# Refining a nanobody against a bacterial dehydratase-like domain

The target is a phosphomevalonate dehydratase small subunit-like domain-containing protein from Bacteria. The binder is a nanobody, a single antibody domain that usually meets its target through three loops, CDR1, CDR2 and CDR3. Structures and outcomes alike are computed by a model, not measured, so every verdict on binding below is a prediction.

Target sequence: MGRIILPGRFIIYGLAHATALVSREPLSFWGGYDWQTGEIIDRRHTLSGQVASGKILALPFTRGSSTTTAVLLEAIRNDTAPAAILTTATDFFFALASVVADELYATTLPLIALSEADFGLLRSGDDVEITPQGEVVVQRP

Starting nanobody: QVQLQESGGGLVQPGGSLRLSCAASGTLFSLHNWGWYRQAPGKERELVASIRSDGKTYYAESVEGRFTISRDNVKNTLYLQMNSLKPEDTAMYYCRDKVRNSWGQGTQVTVSS

Predicted structure:
Amino acid sequence: MGRIILPGRFIIYGLAHATALVSREPLSFWGGYDWQTGEIIDRRHTLSGQVASGKILALPFTRGSSTTTAVLLEAIRNDTAPAAILTTATDFFFALASVVADELYATTLPLIALSEADFGLLRSGDDVEITPQGEVVVQRP
Amino acid sequence: QVQLQESGGGLVQPGGSLRLSCAASGTLFSLHNWGWYRQAPGKERELVASIRSDGKTYYAESVEGRFTISRDNVKNTLYLQMNSLKPEDTAMYYCRDKVRNSWGQGTQVTVSS
């Protein structure tokens, strides 16, 4: 099995090493993410029923509003948030949650942007490591 | 593979002190974020203290002022200094590598008169 290295851009610096959950469909965290369990509960979403707690969650961006920030912040506080989030754009609502959590709880939620082409190489189940240089190292089990 | 080994638990009287250690094997100890968690019988595991790679710390309200988390990047060891121990601190204590989501096996702390 080959190992590929994707150049990422840190929106929020941090390291993570976990299994990926990947969708090209954006997710509204209000009503779509259960902050108590880390489960994706939007019945219509491609990741419905999956538990994202401790995983590297790859979504192009949120379809949310300030309520996404609130839900993600509660998940961070409750230790049910993803280990990191990979996007294709700078997502203000994810970034705000990460900044607030850093200030209040000294908690790191890394946020990394990838090109659309590189994002398209990710698959759920990939072993993904985020390096200090912003590299997204992908190894398929 | 990261291996985590806790030690330093035991039986202590109320008001006493213990120092927990967590020896980590593997790489990148100084770059990772670490935490101590505890679980009392019949309760869910809870965060006690955490320390980021840059040294920033966080403490649960129930232990703030009494417990101190620290680390030794030369020895790759995480510490929890526990002072002014109370019966409600009785629990199994675990260390965690928050980057890899790895847990140790735990060390028992029992506070009783």
């Amino acid at each position: 099995m080959g190992r590929i290295i994707l150049p990422g851009r840190f929106i929020i610096y941090g390291l993570a090493h976990a299994t990926a959950l990947v969708s090209r469909e954006p997710l509204s965290f209000w009503g779509g993410y259960d902050w108590q369990t880390g489960e994706i509960i939007d019945r219509r979403h491609t990741l419905s029923g999956q538990v994202a707690s401790g995983k590297i969650l790859a979504l192009p961006f949120t379809r949310g509003s300030s309520t996404t920030t609130a839900v993600l912040l509660e998940a961070i506080r409750n230790d049910t948030a993803p280990a990191a989030i990979l996007t294709t754009a700078t997502d203000f609502f994810f970034a705000l949650a990460s900044v607030v959590a850093d200030e209040l709880y000294a908690t790191t939620l890394p946020l990394i942007a990838l090109s659309e082409a590189d994002f398209g190489l990710l698959r759920s189940g990939d072993d993904v490591e985020i390096t200090p240089q912003g590299e997204v190292v992908v190894q398929r089990p | 593979q990261v291996q985590l080994q806790e030690s330093g638990g035991g039986l202590v009287q109320p008001g006493g002190s213990l120092r927990l250690s967590c020896a980590a094997s593997g790489t990148l100890f100084s770059l990772h974020n670490w935490g101590w968690y505890r679980q009392a019988p019949g309760k869910e595991r809870e965060l006690v203290a955490s320390i980021r790679s840059d040294g920033k710390t966080y403490y649960a309200e129930s232990v703030e002022g009494r417990f101190t988390i620290s680390r030794d990047n030369v020895k790759n060891t995480l510490y929890l200094q526990m002072n002014s121990l109370k019966p409600e601190d009785t629990a199994m204590y675990y260390c965690r590598d928050k980057v890899r989501n790895s847990w140790g096996q735990g060390t028992q702390v029992t506070v009783s008169s």

Residues are numbered sequentially along each chain. In the starting model, the binder's CDR2 lies against the end of a target helix and the loop after it. There, R52 forms a salt bridge with the target's D102 and rests against A106. K56 uses its side chain to hydrogen-bond the backbone of D102, and Y58 sits against Y105.

CDR3 covers a second patch. R96 pairs with the acidic D79, V99 nestles against L15 and A16 while its backbone hydrogen-bonds the backbone of H17, and R100 hydrogen-bonds H17. CDR1 lies near L15 and P132 with only light contact.

Each candidate below is built on the reference, the best design so far. At first, that is the starting nanobody.

## 1. V99A

This candidate trims one CDR3 side chain. In the reference, V99 lies against the target's L15 and A16, and its backbone pairs with that of H17.

Flag on V99A: possible affinity loss, and a large one by prediction. The reference is unchanged.

The model does not settle on a placement for A99, so its new contacts cannot be read. A likely reason is size: alanine offers less nonpolar surface to L15 and A16.

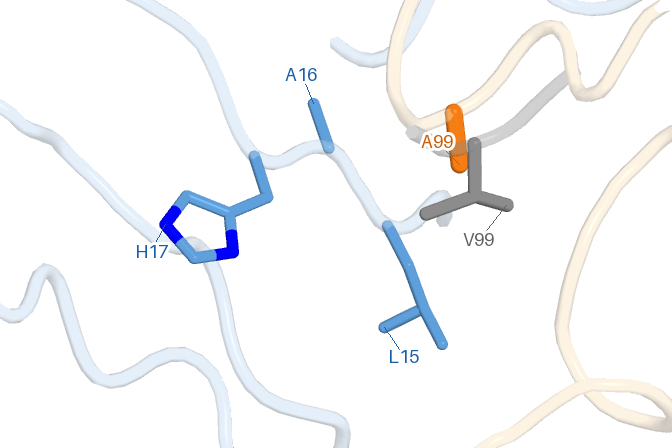
V99A in close-up, with the old side chain in gray, the new one in orange, and target residues L15, A16 and H17 in blue. Here and below, any dashes link polar atoms that lie close in one sampled model; the description keeps to bonds found in a majority of the models.

## 2. R52N, K98R and V99A

V99A returns with two companions. R52, in CDR2, holds the salt bridge to D102 and rests on A106. K98, in CDR3, has no lasting contact with the target.

With R52N, K98R and V99A together, the binder may well bind the target less avidly. The predicted loss is plain, and the reference stays.

None of the three new side chains has a dependable position. Asparagine is uncharged, so R52N should give up the salt bridge, but V99A is costly by itself in the predictions. This candidate cannot divide the blame or show what K98R contributes.

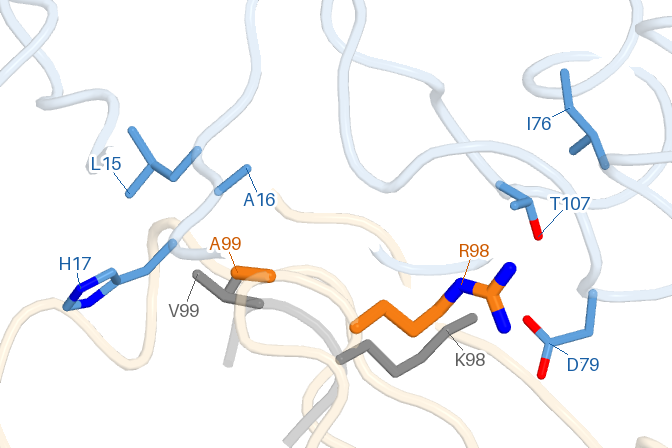
V99A and K98R in close-up, near target residues L15, A16, H17, I76, D79 and T107.

## 3. L28I and R100Y

L28, in CDR1, makes no lasting contact, and L28I merely rearranges a nonpolar side chain. R100, in CDR3, hydrogen-bonds H17 and lies against it. R100Y replaces a long, flexible, charged chain with an aromatic ring.

The pair L28I and R100Y likely disfavors complex formation, with a large predicted drop. Neither mutation is carried forward.

The model is unsure where both new side chains go. The bulky ring may suit the space beside H17 poorly, but the two mutations are not separated here.

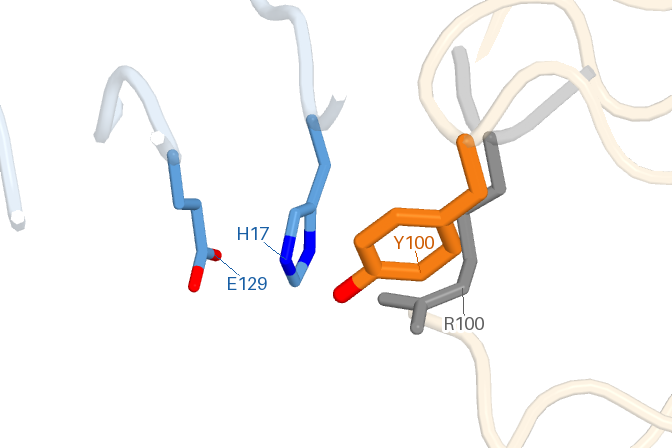
R100Y in close-up, near target residues H17 and E129.

## 4. L31V, S50G and Y58H

This candidate touches two loops. In CDR1, L31 grazes L15 and P132. In CDR2, S50 comes lightly near Y105, while Y58 rests its ring against that same tyrosine.

Flag on L31V, S50G and Y58H: possible affinity loss, again large. The reference holds.

No reliable contacts can be assigned to V31, G50 or H58. Histidine is smaller and more polar than tyrosine, so it may cover Y105 less well. The other two mutations also remove bulk, and their shares remain unknown.

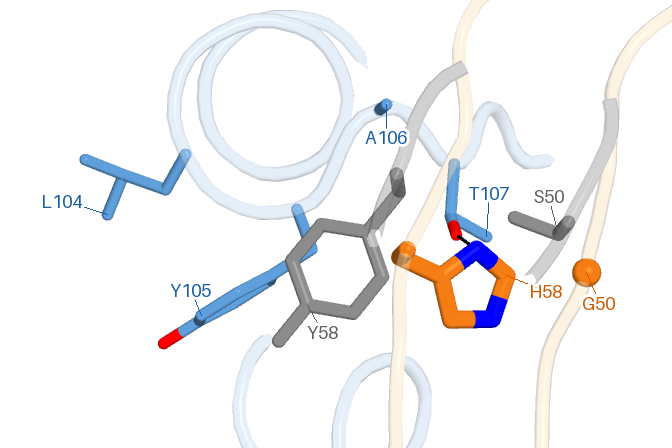
Y58H and S50G in close-up, near target residues L104, Y105, A106 and T107.

## 5. R100Y

Here the CDR3 mutation from candidate 3 stands alone. The residue being replaced still hydrogen-bonds H17 and lies against it.

With R100Y, the binder may well bind the target less avidly. The predicted loss is plain, and R100 stays in the reference.

Y100 has no trustworthy placement. Its rigid ring may fit less easily beside H17 than arginine's flexible chain. Because the mutation is isolated, R100Y is predicted to be unfavorable in its own right, whatever L28I added before.

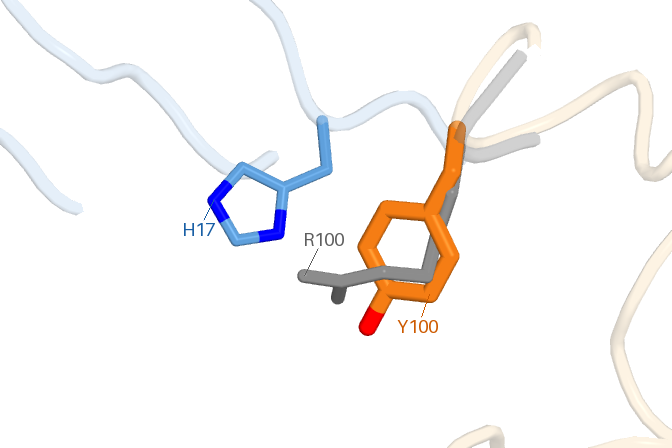
R100Y on its own in close-up, near target residue H17.

## 6. L31Y

L31 sits in CDR1, making light contact with L15 and P132, both nonpolar. L31Y brings in a larger aromatic side chain with a polar hydroxyl group.

L31Y likely disfavors complex formation, by a plain margin. The reference remains the starting nanobody.

The model gives Y31 no firm position. Tyrosine's extra size, or its hydroxyl group, may sit awkwardly near these nonpolar neighbors.

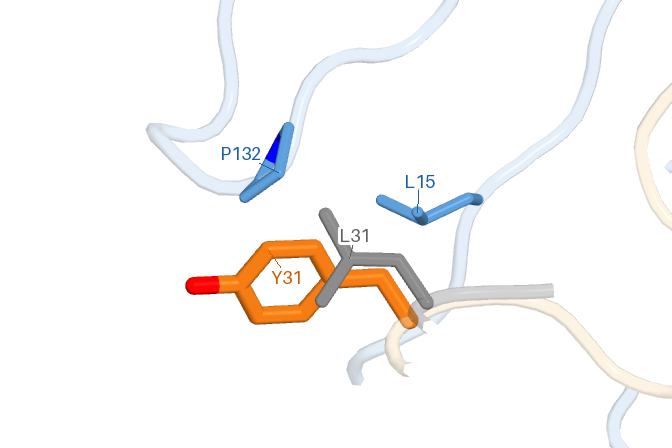
L31Y in close-up, near target residues L15 and P132.

## 7. T57I

T57 lies in CDR2, next to K56, and only skims A106 on the target. T57I exchanges a small, partly polar side chain for a larger, fully nonpolar one.

Flag on T57I: possible affinity gain, of plain size. T57I is carried forward, and the reference now contains I57.

I57 itself still only skims A106. The visible change is next door, where K56 now forms a salt bridge with D102. That added charge pairing may account for the prediction, though why T57I should bring it about is not clear from the contacts.

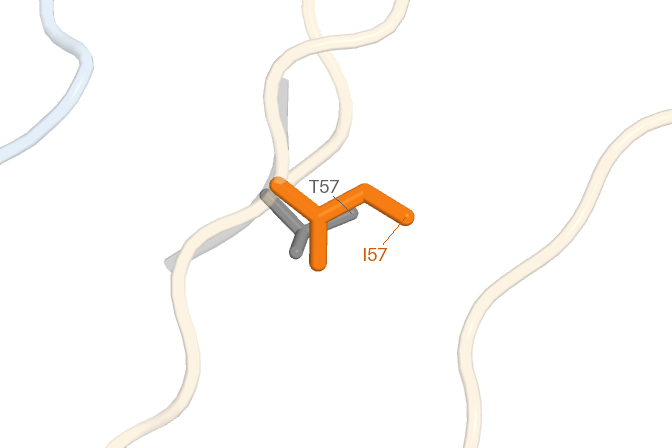
T57I in close-up, with no target residue near enough to be drawn.

## 8. W34Q, S53G and V99A

W34, in CDR1, and S53, in CDR2, have no lasting contact with the target. V99 keeps its place against L15 and A16, with its backbone paired to H17. The candidate swaps a large aromatic for a polar chain, removes a small side chain, and shortens V99.

With W34Q, S53G and V99A, the binder may well bind the target less avidly, and the predicted loss is large. The reference keeps W34, S53 and V99.

None of the replacements is placed with confidence. The loss of nonpolar surface at V99 fits the result, as it did when V99A was alone, but W34Q and S53G remain unjudged.

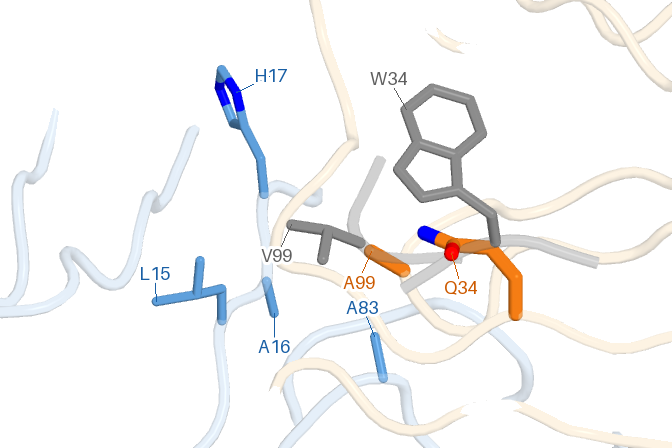
V99A and W34Q in close-up, near target residues L15, A16, H17 and A83.

## 9. S30R and S53G

S30 is in CDR1 and S53 in CDR2, and neither holds a contact with the target. S30R adds a long, positively charged chain, while S53G removes a side chain altogether.

The pair S30R and S53G likely favors complex formation, by a plain margin. Both are carried forward, joining T57I in the reference.

R30 and G53 still make no lasting contact, so the interface does not explain the gain. Nor can the credit be assigned to either one.

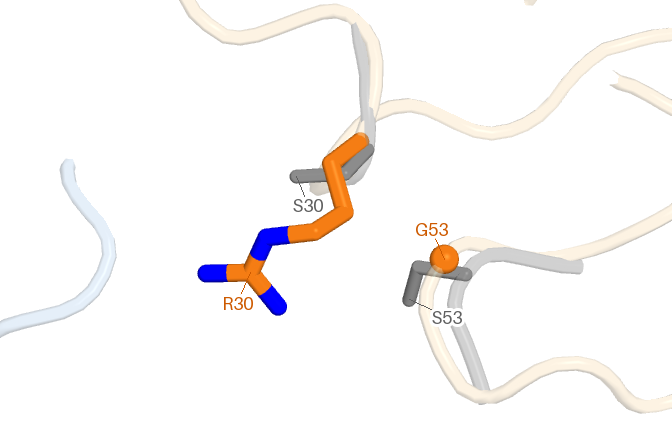
S30R and S53G in close-up, with no target residue near enough to be drawn.

## 10. L31A, R52N and I57L

In the current reference, L31 lies against P132, R52 holds its salt bridge with D102, and I57 skims A106. This candidate shrinks the first, removes the charge of the second, and makes a subtle change of shape at the third.

Flag on L31A, R52N and I57L: possible affinity loss, a large one. The reference is unchanged.

This time the new contacts can be read. A31 only grazes L15, L57 skims A106 as before, and the side chain of N52 hydrogen-bonds the backbone of A106. That neutral bond probably does not replace a charge pairing with D102, though the loss of L31's bulk may also contribute.

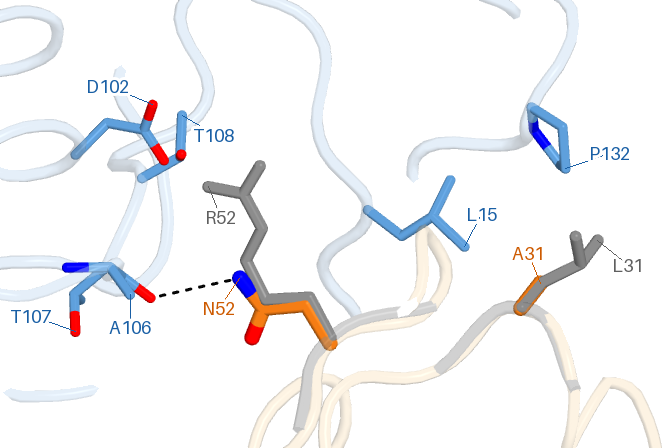
R52N and L31A in close-up, near target residues L15, D102, A106, T107, T108 and P132.

## 11. R52N and Y58V

Both mutations fall in CDR2. R52 supplies the salt bridge to D102, and Y58 lies against Y105. The replacements are a neutral polar side chain and a compact nonpolar one.

With R52N and Y58V, the binder may well bind the target less avidly, by a wide predicted margin. R52 and Y58 stay.

Neither new residue has a settled position. Losing the charge at 52 and the aromatic ring at 58 could each hurt, and this candidate does not separate them.

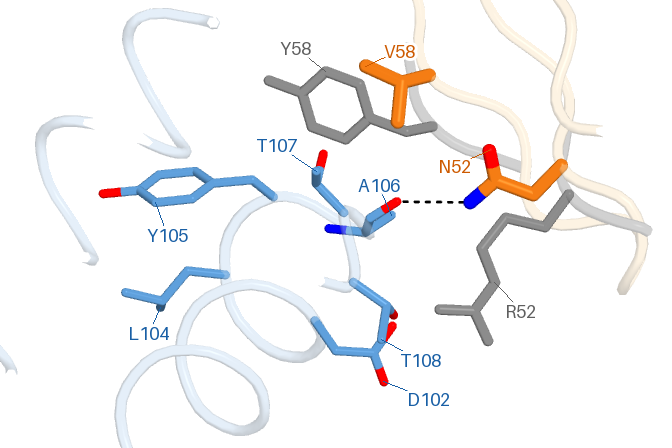
R52N and Y58V in close-up, near target residues D102, L104, Y105, A106, T107 and T108.

## 12. L28S, K98R and R100T

L28, in CDR1, now lightly meets E129. In CDR3, K98 skims T107, and R100 hydrogen-bonds H17 and lies against it. The candidate makes position 28 small and polar, keeps the positive charge at 98, and makes position 100 short and neutral.

The trio L28S, K98R and R100T likely favors complex formation, by a plain margin. All three are carried forward into the reference.

R98 gains a hydrogen bond to T107. S28 has no lasting contact, and T100 only grazes H17. The new bond may help, but the three changes arrive together. The result also suggests that R100's hydrogen bond to H17 is dispensable, at least in this company.

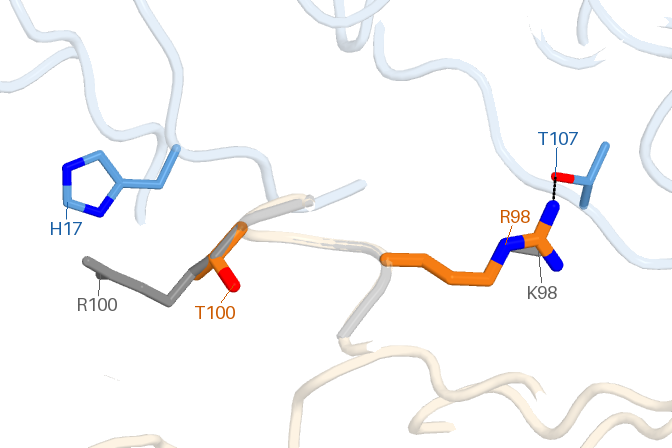
R100T and K98R in close-up, near target residues H17 and T107.

## 13. H32I, S50K and R52T

H32, in CDR1, grazes L15. In CDR2, S50 lightly meets Y105, and R52 both pairs with D102 and hydrogen-bonds T108. The candidate puts a nonpolar chain at 32, moves a positive charge to 50, and removes the one at 52.

Flag on H32I, S50K and R52T: possible affinity loss, again large. The reference stays as it is.

The model commits to no position for the new side chains. Threonine cannot form R52's salt bridge, and a lysine at 50 may not compensate, but the effects remain entangled.

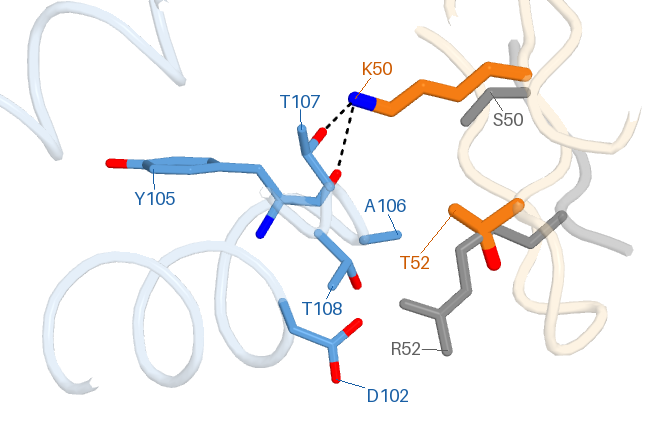
R52T and S50K in close-up, near target residues D102, Y105, A106, T107 and T108.

## 14. H32S and V99T

H32 again has only slight contact with L15. V99 lies against L15 and A16, with its backbone bonded to H17. V99T keeps a similar size but adds a polar hydroxyl group.

With H32S and V99T, the binder may well bind the target less avidly, and the predicted loss is large. Neither mutation is kept.

S32 and T99 have no dependable contacts. A polar group facing L15 and A16 could be unwelcome, though H32S may share responsibility.

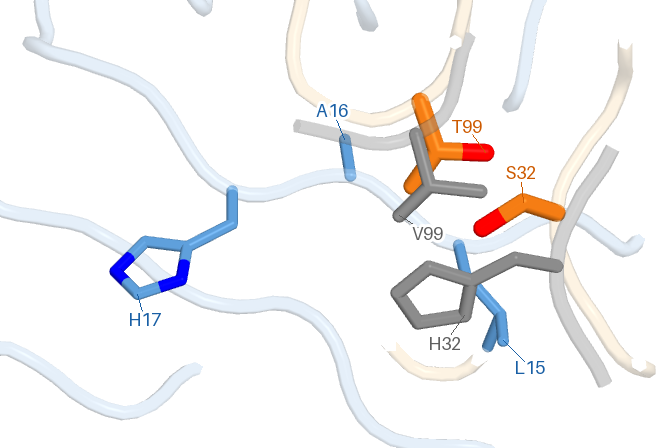
V99T and H32S in close-up, near target residues L15, A16 and H17.

## 15. R98K

R98, in CDR3, hydrogen-bonds T107. R98K reverses one earlier mutation while preserving the positive charge.

R98K likely leaves complex formation unaffected. The reference keeps R98.

K98 has no lasting contact, so the hydrogen bond to T107 disappears at little predicted cost. Similar charge may be enough here. It also means that K98R is not clearly the source of the gain in candidate 12.

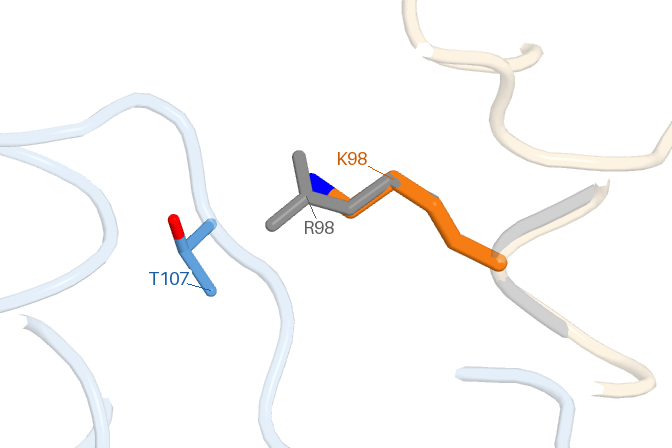
R98K in close-up, near target residue T107.

## The final design

The best design is candidate 12, carrying L28S, S30R, S53G, T57I, K98R and R100T. It is predicted to be far better than the starting nanobody, with moderate confidence in its modelled interface.

Final nanobody: QVQLQESGGGLVQPGGSLRLSCAASGTSFRLHNWGWYRQAPGKERELVASIRGDGKIYYAESVEGRFTISRDNVKNTLYLQMNSLKPEDTAMYYCRDRVTNSWGQGTQVTVSS

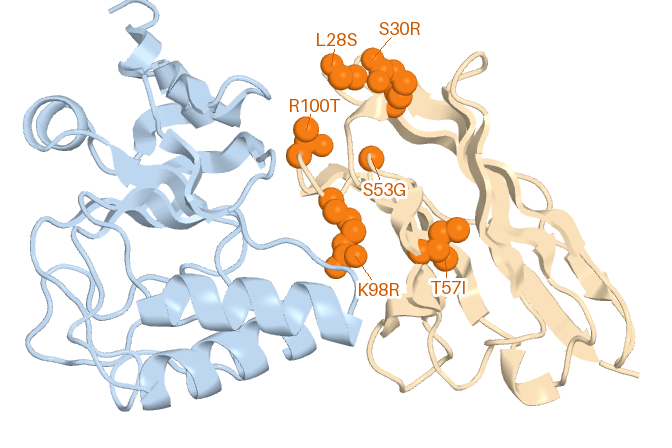
The whole final complex, with the target in pale blue, the binder in pale orange, and the side chains that differ from the start as orange spheres.

## What this target wants from a binder

The predictions favor positive charge opposite the target's acidic residues. R52 and K56 both pair with D102, and R96 pairs with D79. Every candidate that neutralizes R52 fares worse, though always alongside other mutations. K56 and R96 are never varied, so their importance is inferred from contacts alone.

At position 99, they favor a nonpolar side chain with valine's bulk against L15 and A16. Alanine alone is predicted to be costly, while threonine fails only in company. Leucine suits position 31, near L15 and P132: tyrosine alone does worse, and valine and alanine appear only in losing combinations. An aromatic ring at 58, against Y105, also looks worth keeping, with the same caution about combined changes.

Position 57 favors isoleucine over threonine. Position 98 seems to accept either arginine or lysine. Position 100 disfavors tyrosine but tolerates threonine within a favorable trio. The gains that came with S30R, S53G and L28S have no clear explanation in the contacts, a reminder that a useful mutation need not touch the target.